# Antibody substitutions against a Listeriaceae DUF1433 protein

The target is a DUF1433 domain-containing protein from Listeriaceae.

Target sequence: MKEKENQKAEDELAELIAIEKPRIEKYFKYNFIGVNQVTVTGAEIHPTGIPHIKGYVNNDKDLYFNAAVHKDHFDGDLSIPYELEEKQKSDLSVLEIEEHEKGNKE

Starting antibody Fv, numbered sequentially along each chain: VH: QVQLVQSGAEVKKPGASVKVSCKASGYTFTDYMMHWVRQAPGQGLEWMGYIFTKFSVIKYNEKFRGKATMTSDTSASTAYMELSSLRSDDTAVYYCARVKDIRPGFAYWGQGTTVTVSS VL: DIVMTQSPSTLSASVGDRVTITCKASQDVSDELAWYQQKPGKAPKLLISDASTLQSGVPSRFSGSGSGTEFTLTISSLQPDDFATYFCQQLSEWPVTFGQGTKLEIK

This is the structural model for those sequences.
């Protein structure tokens, strides 16, 4: 029972990461200057009950992030250090970026 | 309204086990973590762990790993905590608790279940 | 684990007094701090969430302040119903931890 529940939890959190990592990458690509790589290190449920996806950018563990997944998907709720915050040029949500990309294809 | 109703007091001998229940009503059971908190006589509060059915996660305070086993029955909206290999220092009141709307703080508590372990 | 240290451990006061209870965290918990009141034989009652947000049904004489590592609970004019034990709790990281408690007694 405990082993099966742990495996199911691991599978569900890994699936969450697989769905949300591309959205986190897109957010960094469009809103930040000089972010070239996103590395996800894991996910956990915050004491508030909200899933958080953790990682860092540009192979630099000091440029860490913590992405909160409210409701359905990551849409821009990031906790980042001041050094990474200085690289931020805009704050378009992932939904807004997707609407912009949709318009460009037409 | 949100209610958490726990099973009744238990008196056990050392080496036995006990299973405490916490029946939830007034909300969708799987949408919230259910926490367990213990309070030894005359002492403070200790967080023991949670079960969160939405993500199939069970998290233990490492202090209670191997002592406590948390389970649930979603069809009955009931959380369970089993304590094994009981010792006299497991004597405490055990509470289930829930946050309000994913905000910091346990707004809803069960009435507590007193477990007494004596020879 | 984040250690939450309350002071004082016991506080003697009279009806009408202004009472302050302090909670110190061993590391930054932002504002993810709750305060509880507990009377003998009863479950804890949530008074304050997010360091300063008063819960519905809690008298306005209760207030909370602070962020980071130092927090206070204040009762502006103590009433007979307020003699109880008070706990703080951090909910910033796992395991969530409580202060050891402050017992508020009649002087």
């Amino acid at each position: 029972m405990k082993e099966k529940e742990n495996q199911k939890a691991e599978d569900e959190l890994a699936e969450l990461i697989a769905i949300e990592k591309p959205r986190i990458e897109k957010y960094f690509k469009y809103n930040f200057i000089g972010v070239n790589q996103v590395t996800v290190t894991g996910a956990e449920i915050h004491p508030t009950g909200i899933p958080h996806i953790k990682g860092y950018v540009n192979n630099d563990k000091d440029l860490y992030f913590n992405a909160a997944v409210h409701k359905d998907h990551f849409d821009g709720d990031l906790s980042i250090p001041y050094e990474l915050e200085e690289k931020q040029k805009s704050d378009l949500s992932v939904l807004e970026i997707e609407e912009h990309e949709k318009g460009n294809k037409e | 309204q949100v209610q958490l109703v726990q099973s009744g007091a238990e008196v056990k001998k050392p080496g036995a086990s006990v299973k405490v229940s916490c029946k939830a009503s007034g909300y969708t059971f799987t949408d919230y973590m259910m926490h367990w908190v213990r309070q030894a006589p005359g002492q403070g509060l200790e967080w023991m762990g949670y079960i969160f059915t939405k993500f199939s996660v069970i998290k233990y305070n490492e202090k209670f790993r191997g002592k406590a086993t948390m389970t649930s029955d979603t069809s009955a909206s009931t959380a369970y905590m089993e304590l094994s290999s009981l010792r006299s220092d497991d004597t405490a009141v055990y509470y289930c608790a829930r946050v309000k709307d994913i905000r910091p703080g346990f707004a809803y508590w069960g009435q507590g279940t007193t477990v007494t372990v004596s020879s | 684990d984040i250690v939450m240290t309350q002071s004082p451990s016991t506080l003697s006061a009279s009806v009408g007094d202004r009472v302050t209870i302090t909670c110190k965290a061993s590391q930054d918990v932002s504002d993810e701090l709750a305060w509880y009141q507990q009377k003998p034989g009863k479950a804890p009652k949530l008074l304050i969430s997010d360091a300063s947000t008063l819960q519905s049904g809690v008298p306005s004489r209760f207030s909370g302040s602070g962020s980071g590592t130092e927090f206070t609970l204040t009762i502006s004019s103590l009433q007979p119903d307020d003699f109880a034990t008070y706990f703080c709790q951090q909910l910033s990281e796992w395991p969530v931890t409580f202060g050891q408690g402050t017992k508020l007694e009649i002087k």

All structures and binding outcomes here come from computation, and none is measured.

## The light-chain loops and heavy-chain CDR-H2 and CDR-H3

Q: Step 1 shortens an acidic side chain with light-chain E32D. The starting design, our first parent, has no reliable pose to supply contacts. What happens?

A: Predicted binding is about the same, and the parent stays. The variant's placement is also uncertain.

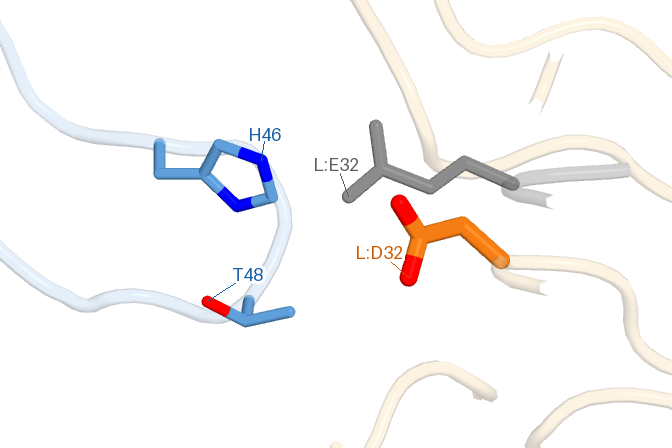
Light-chain E32D near target H46 and T48, with the old side chain gray, the new one orange and target residues blue. Each close-up shows one of several predicted models, with close polar atoms joined by dashes; a bond that most other predictions lack is treated as absent in the text.

Q: Step 2 gives that unplaced parent heavy-chain F55R + heavy-chain I102S + light-chain S92V. How does the combination fare?

A: It is predicted to bind more weakly and is dropped. Making two hydrophobic side chains polar may be costly, but no pose emerges and no substitution can be singled out.

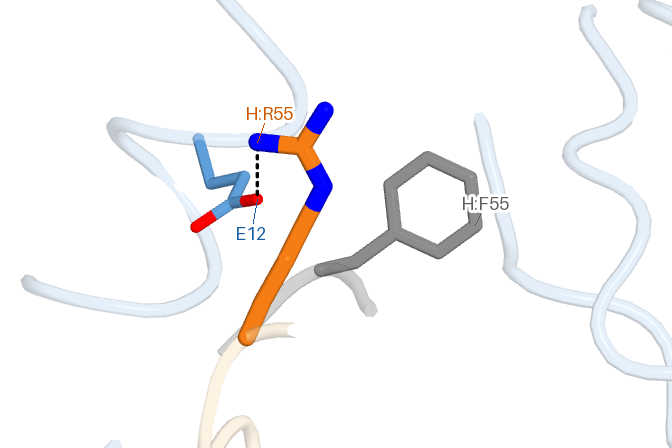
Heavy-chain F55R near target E12, with the parent laid onto the variant's pose.

Q: What does step 3, light-chain L91Y, do in place of a leucine whose contacts are unknown?

A: The variant is predicted to bind more weakly, so leucine stays. There is no dependable structure to explain why.

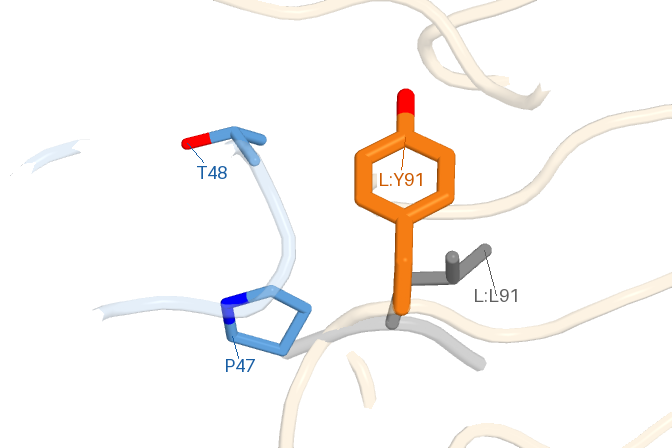
Light-chain L91Y near target P47 and T48.

Q: Step 4, heavy-chain F55Y, adds a hydroxyl to a CDR-H2 ring with no established contacts. What follows?

A: This design is predicted to bind more tightly and becomes the parent. It adopts a clear pose, with the tyrosine against target I45 and P51. A broad ring plausibly suits these nonpolar side chains, though the contacts show no role for the hydroxyl.

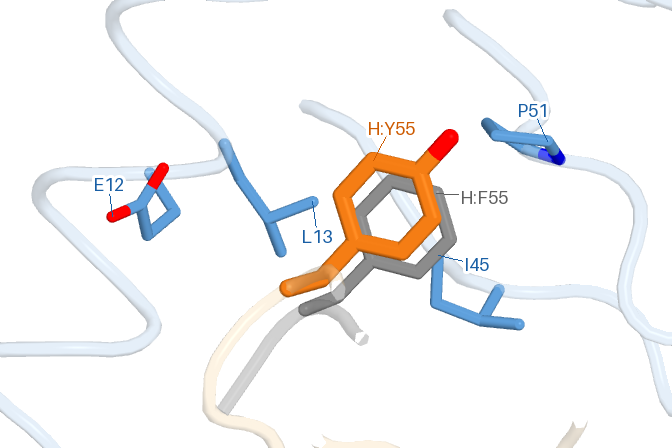
Heavy-chain F55Y with target E12, L13, I45 and P51.

Q: Step 5 is heavy-chain I58V, trimming a residue that only grazes target E5. Does it matter?

A: Weaker binding is predicted, the pose becomes uncertain, and isoleucine stays. So faint a contact hardly explains this; the isoleucine may instead support its own loop.

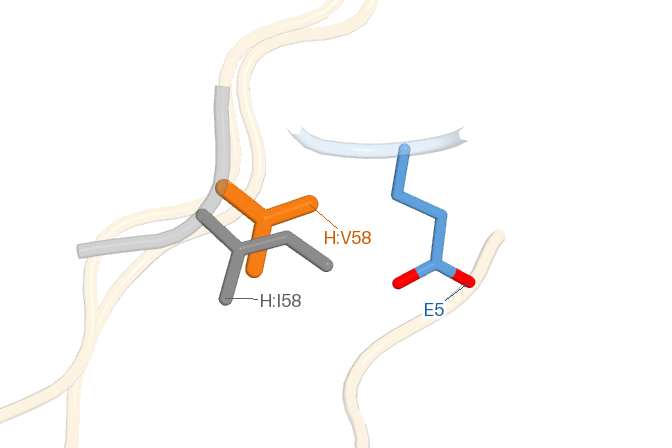
Heavy-chain I58V near target E5.

Q: Light-chain S92 brushes target H46 and P47. What comes of enlarging it with S92Y in step 6?

A: The variant is predicted to bind more weakly and is set aside. It cannot be placed reliably, leaving the cause unclear.

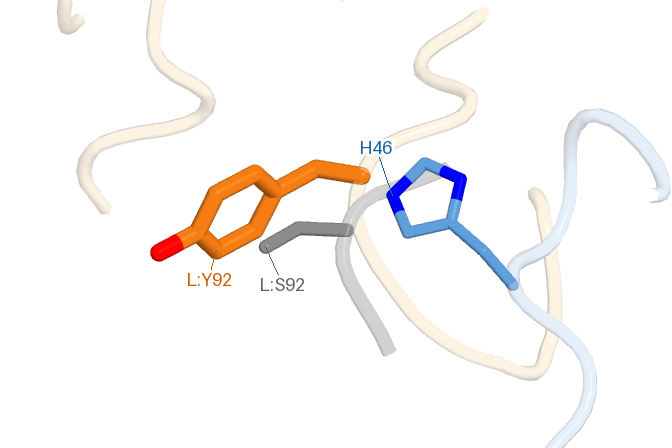
Light-chain S92Y near target H46.

Q: Heavy-chain F52 rests on target I45 and G49. How does step 7, F52L, compare?

A: With leucine, the antibody is predicted to bind more weakly, so phenylalanine remains. The pose is no longer well defined. Glycine leaves the target's backbone exposed, and a flat ring probably covers it better than a branched side chain.

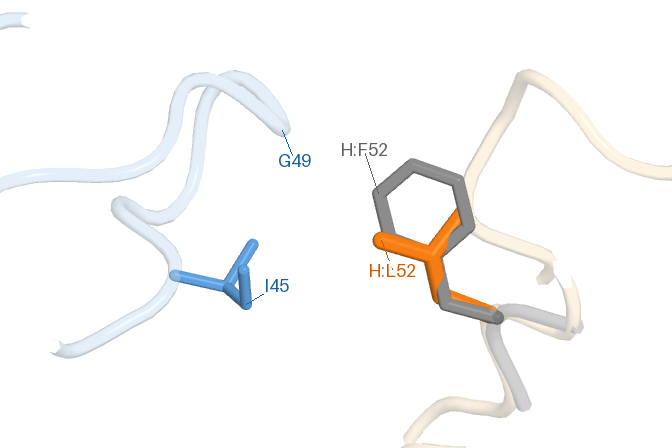
Heavy-chain F52L with target I45 and G49.

Q: Step 8, heavy-chain Y55L, replaces the ring lying on target I45 and P51. What is the result?

A: It is predicted to bind far more weakly, and tyrosine is kept. No settled pose remains, suggesting that this patch needs a ring's shape or reach as well as hydrophobicity.

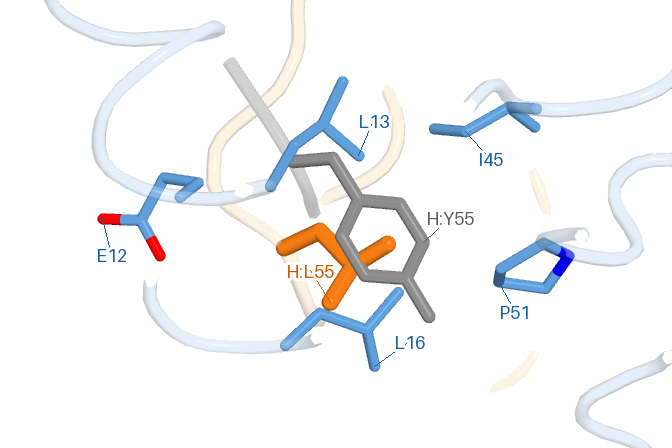
Heavy-chain Y55L with target E12, L13, L16, I45 and P51.

## CDR-H3 and CDR-L3 around target H46 to I50

Q: Heavy-chain I102 lies against target I50. What happens when step 9, I102L, moves its branch point?

A: The variant is predicted to bind more tightly and is the new parent. Leucine still meets target I50, while heavy-chain V99 gains contact with target T48 and heavy-chain M33 shifts from target P47 to I45. The benefit may come from how the neighbouring residues settle.

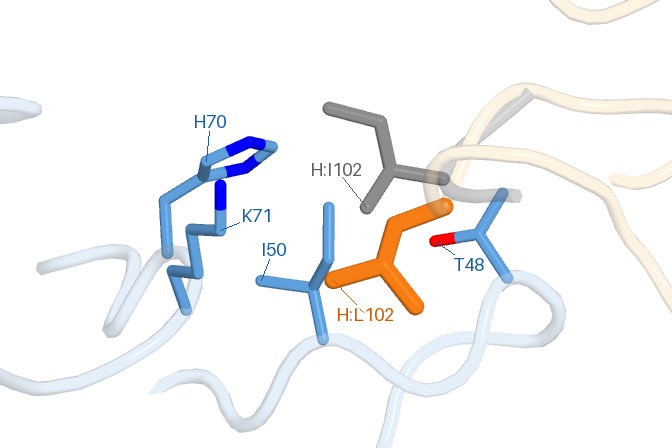
Heavy-chain I102L with target T48, I50, H70 and K71.

Q: Step 10 is light-chain L91I, where leucine makes only glancing contact with target H46 and P47. How does this isomer do?

A: It is predicted to bind more weakly and is not kept. Isoleucine does sit against target P47, so the contacts do not explain the loss. With tyrosine also disfavored earlier, leucine's shape may suit this position.

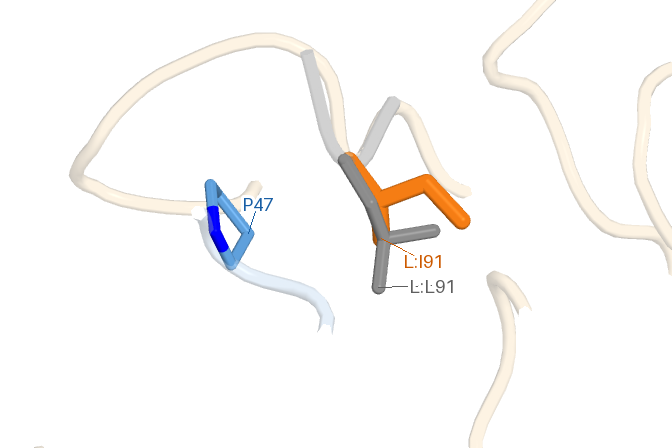
Light-chain L91I near target P47.

Q: Step 11 repeats light-chain S92Y on the current parent, whose serine still skims target H46 and P47. What is the outcome here?

A: Predicted binding is essentially unchanged, and serine stays. Tyrosine touches the same pair just as lightly. Its effect seems to depend on the background, but it helps in neither parent.

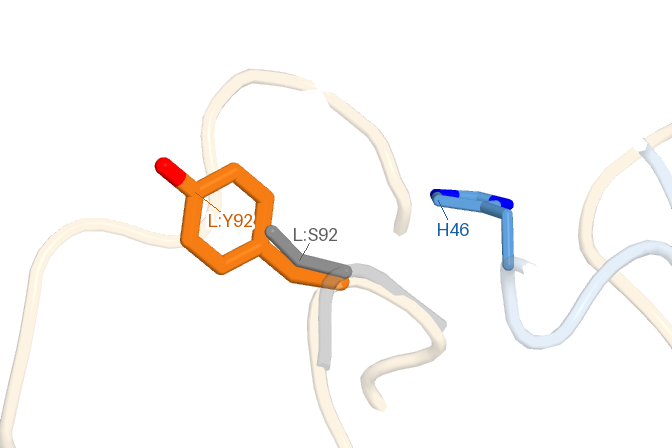
Light-chain S92Y beside target H46.

## The heavy-chain loops by the target's helix and strands

Q: Heavy-chain Y55 now spans target L13 and L16 on the helix and I45 and P51 on the strands. What does Y55R do in step 12?

A: The antibody is predicted to bind far more weakly, and the parent stands. Its pose becomes unreliable. Despite acidic target residues nearby, a charged side chain probably fits this nonpolar patch poorly.

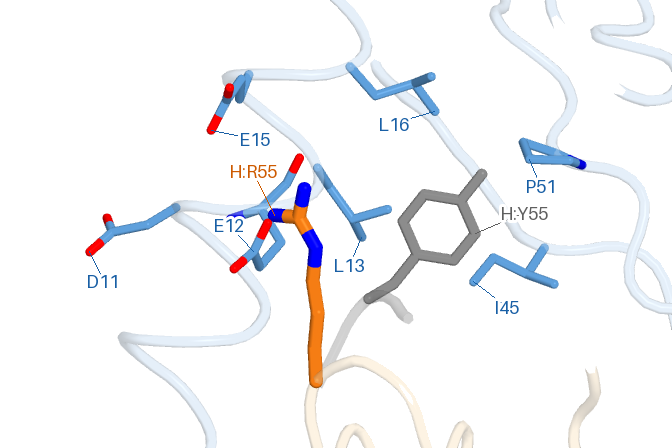
Heavy-chain Y55R, laid onto the parent's pose, with target E12, L13, L16, I45 and P51 among the residues drawn.

Q: Step 13 combines heavy-chain S56Y + L102H + R103T. In the parent, S56 meets target K8, L102 meets target I50, and R103 scarcely reaches target T48. What is the net effect?

A: It is predicted to bind about as tightly as the parent, which stays. Heavy-chain Y56 touches target K8 and A9, heavy-chain H102 keeps target I50 and hydrogen-bonds to the target's T48 backbone, and heavy-chain T103 remains marginal. Heavy-chain Y55 and V99 lose target L13 and T48 respectively, so gains and losses may cancel.

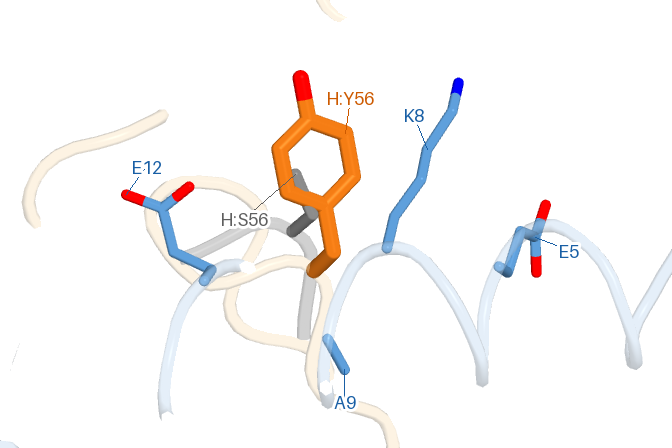
Heavy-chain S56Y with target E5, K8, A9 and E12.

Q: Step 14 makes heavy-chain S56Y alone, at the serine touching target K8. What changes?

A: Predicted binding holds level, and the substitution is not carried forward. The ring lies against target K8 and E12, while heavy-chain Y55 loses target L13. Extra bulk here may simply trade one helix contact for another.

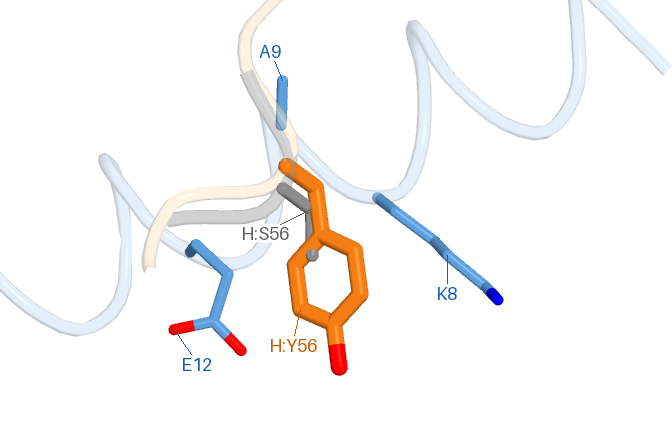
Heavy-chain S56Y with target K8, A9 and E12.

Q: Step 15, heavy-chain Y55F, removes the hydroxyl from the ring on target L13, L16, I45 and P51. How does it fare?

A: The two designs are predicted to bind similarly, and tyrosine stays. Phenylalanine keeps those contacts except target L16. The ring appears to be the main requirement, with tyrosine's advantage in step 4 depending on the background.

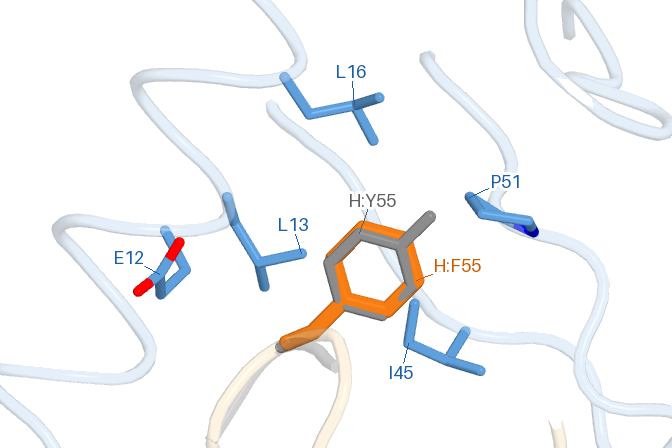
Heavy-chain Y55F with target E12, L13, L16, I45 and P51.

## Both chains around the target's P47 and T48 loop

Q: Light-chain W94 hydrogen-bonds to the target's I45 backbone and leans on target H46 and P47. What does step 16, W94Y, bring?

A: The variant is predicted to bind more tightly and takes over as parent. Tyrosine hydrogen-bonds to the backbone of target I45 and H46 and sits against I45 and P47. Heavy-chain M33 and light-chain L91 gain packing with target P47, and heavy-chain H35 bonds to its backbone, although heavy-chain Y55 loses target L13. The smaller ring may let the target's loop seat more snugly between the chains.

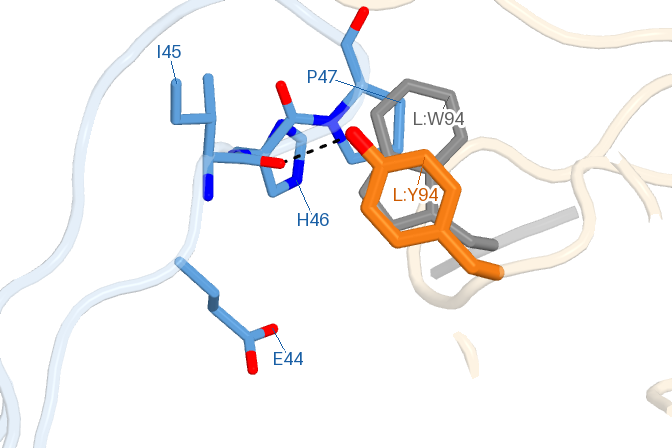
Light-chain W94Y with target E44, I45, H46 and P47.

Q: Heavy-chain P104 presses on target T48. What follows from P104G in step 17?

A: The glycine variant is predicted to bind more weakly, so proline remains. Glycine hardly reaches target T48, and it probably also makes CDR-H3 more flexible.

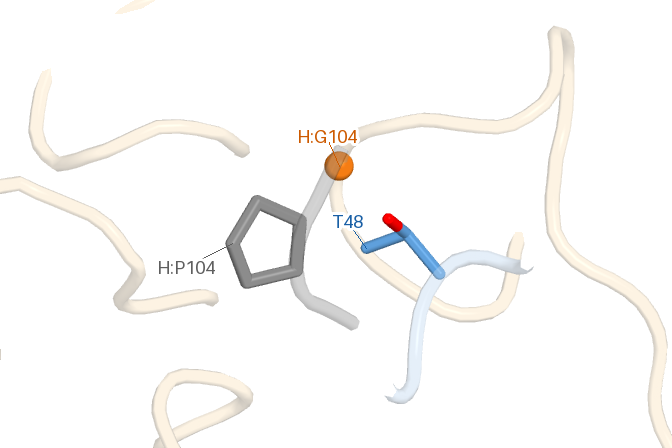
Heavy-chain P104G near target T48.

Q: Step 18 combines heavy-chain M33A + L102Y + R103S. Beforehand, M33 contacts target I45, P47 and G49, L102 contacts target I50, and R103 grazes target T48. How does this set compare?

A: It is predicted to bind more tightly, and all three substitutions are kept. Heavy-chain A33 retains only target G49. Heavy-chain Y102 lies against target H70 and D77 and hydrogen-bonds to H70 through its own backbone, while heavy-chain S103 has no lasting contact.

Elsewhere, heavy-chain D31 and Y32 reach target K71, and the heavy-chain H35 bond moves from the target's P47 backbone to that of T48. Light-chain L91 gives up packing with target P47 and its backbone's bond to target H46. Alanine may make room while tyrosine extends the interface, but none of the three is tested alone.

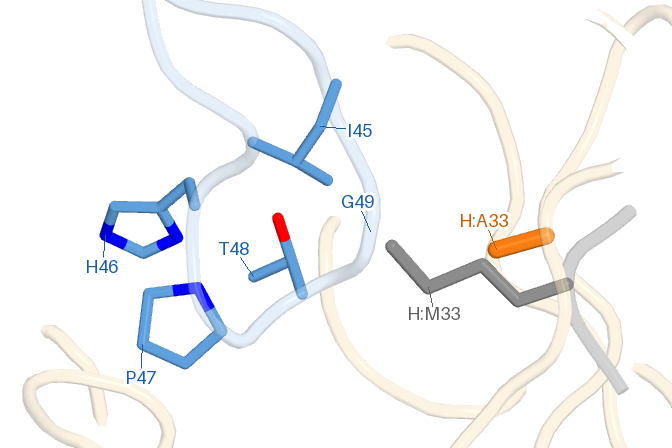
Heavy-chain M33A with target I45, H46, P47, T48 and G49.

## The whole interface

The best design comes from step 18 and carries heavy-chain M33A + F55Y + I102Y + R103S with light-chain W94Y. It is predicted to bind far more tightly than the start, and its interface is modelled with confidence.

Final sequence: VH: QVQLVQSGAEVKKPGASVKVSCKASGYTFTDYAMHWVRQAPGQGLEWMGYIFTKYSVIKYNEKFRGKATMTSDTSASTAYMELSSLRSDDTAVYYCARVKDYSPGFAYWGQGTTVTVSS VL: DIVMTQSPSTLSASVGDRVTITCKASQDVSDELAWYQQKPGKAPKLLISDASTLQSGVPSRFSGSGSGTEFTLTISSLQPDDFATYFCQQLSEYPVTFGQGTKLEIK

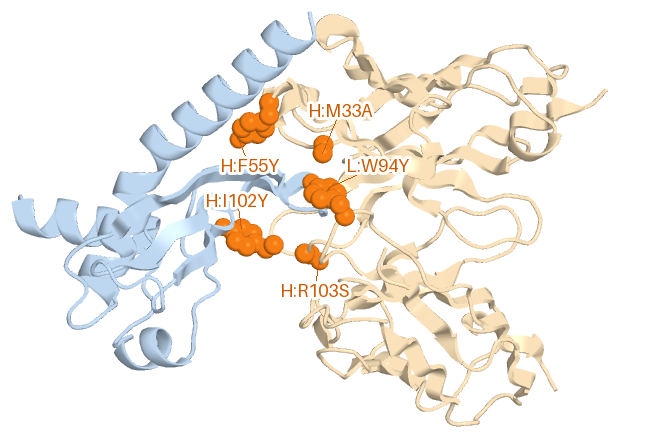
The final complex, with the target pale blue, the binder pale orange and side chains that differ from the start as orange spheres.

The predictions favor aromatic rings at heavy-chain 52 and 55, covering target I45, G49 and P51 and reaching the helix at L16. Around the target's loop they favor light-chain Y94 for backbone hydrogen bonds, with light-chain L91 and heavy-chain P104 against target T48. In the final model, heavy-chain H35 also bonds to that loop's backbone, and light-chain E32 bonds to target H46. Small residues at heavy-chain 33 and 103 with tyrosine at 102 are favored as a set, which extends the interface to target H70, K71 and D77.

The predictions argue most strongly against leucine or arginine at heavy-chain 55. They also disfavor heavy-chain L52, V58 and G104, and tyrosine or isoleucine at light-chain 91. Tyrosine at heavy-chain 56 or light-chain 92 adds bulk without any predicted gain.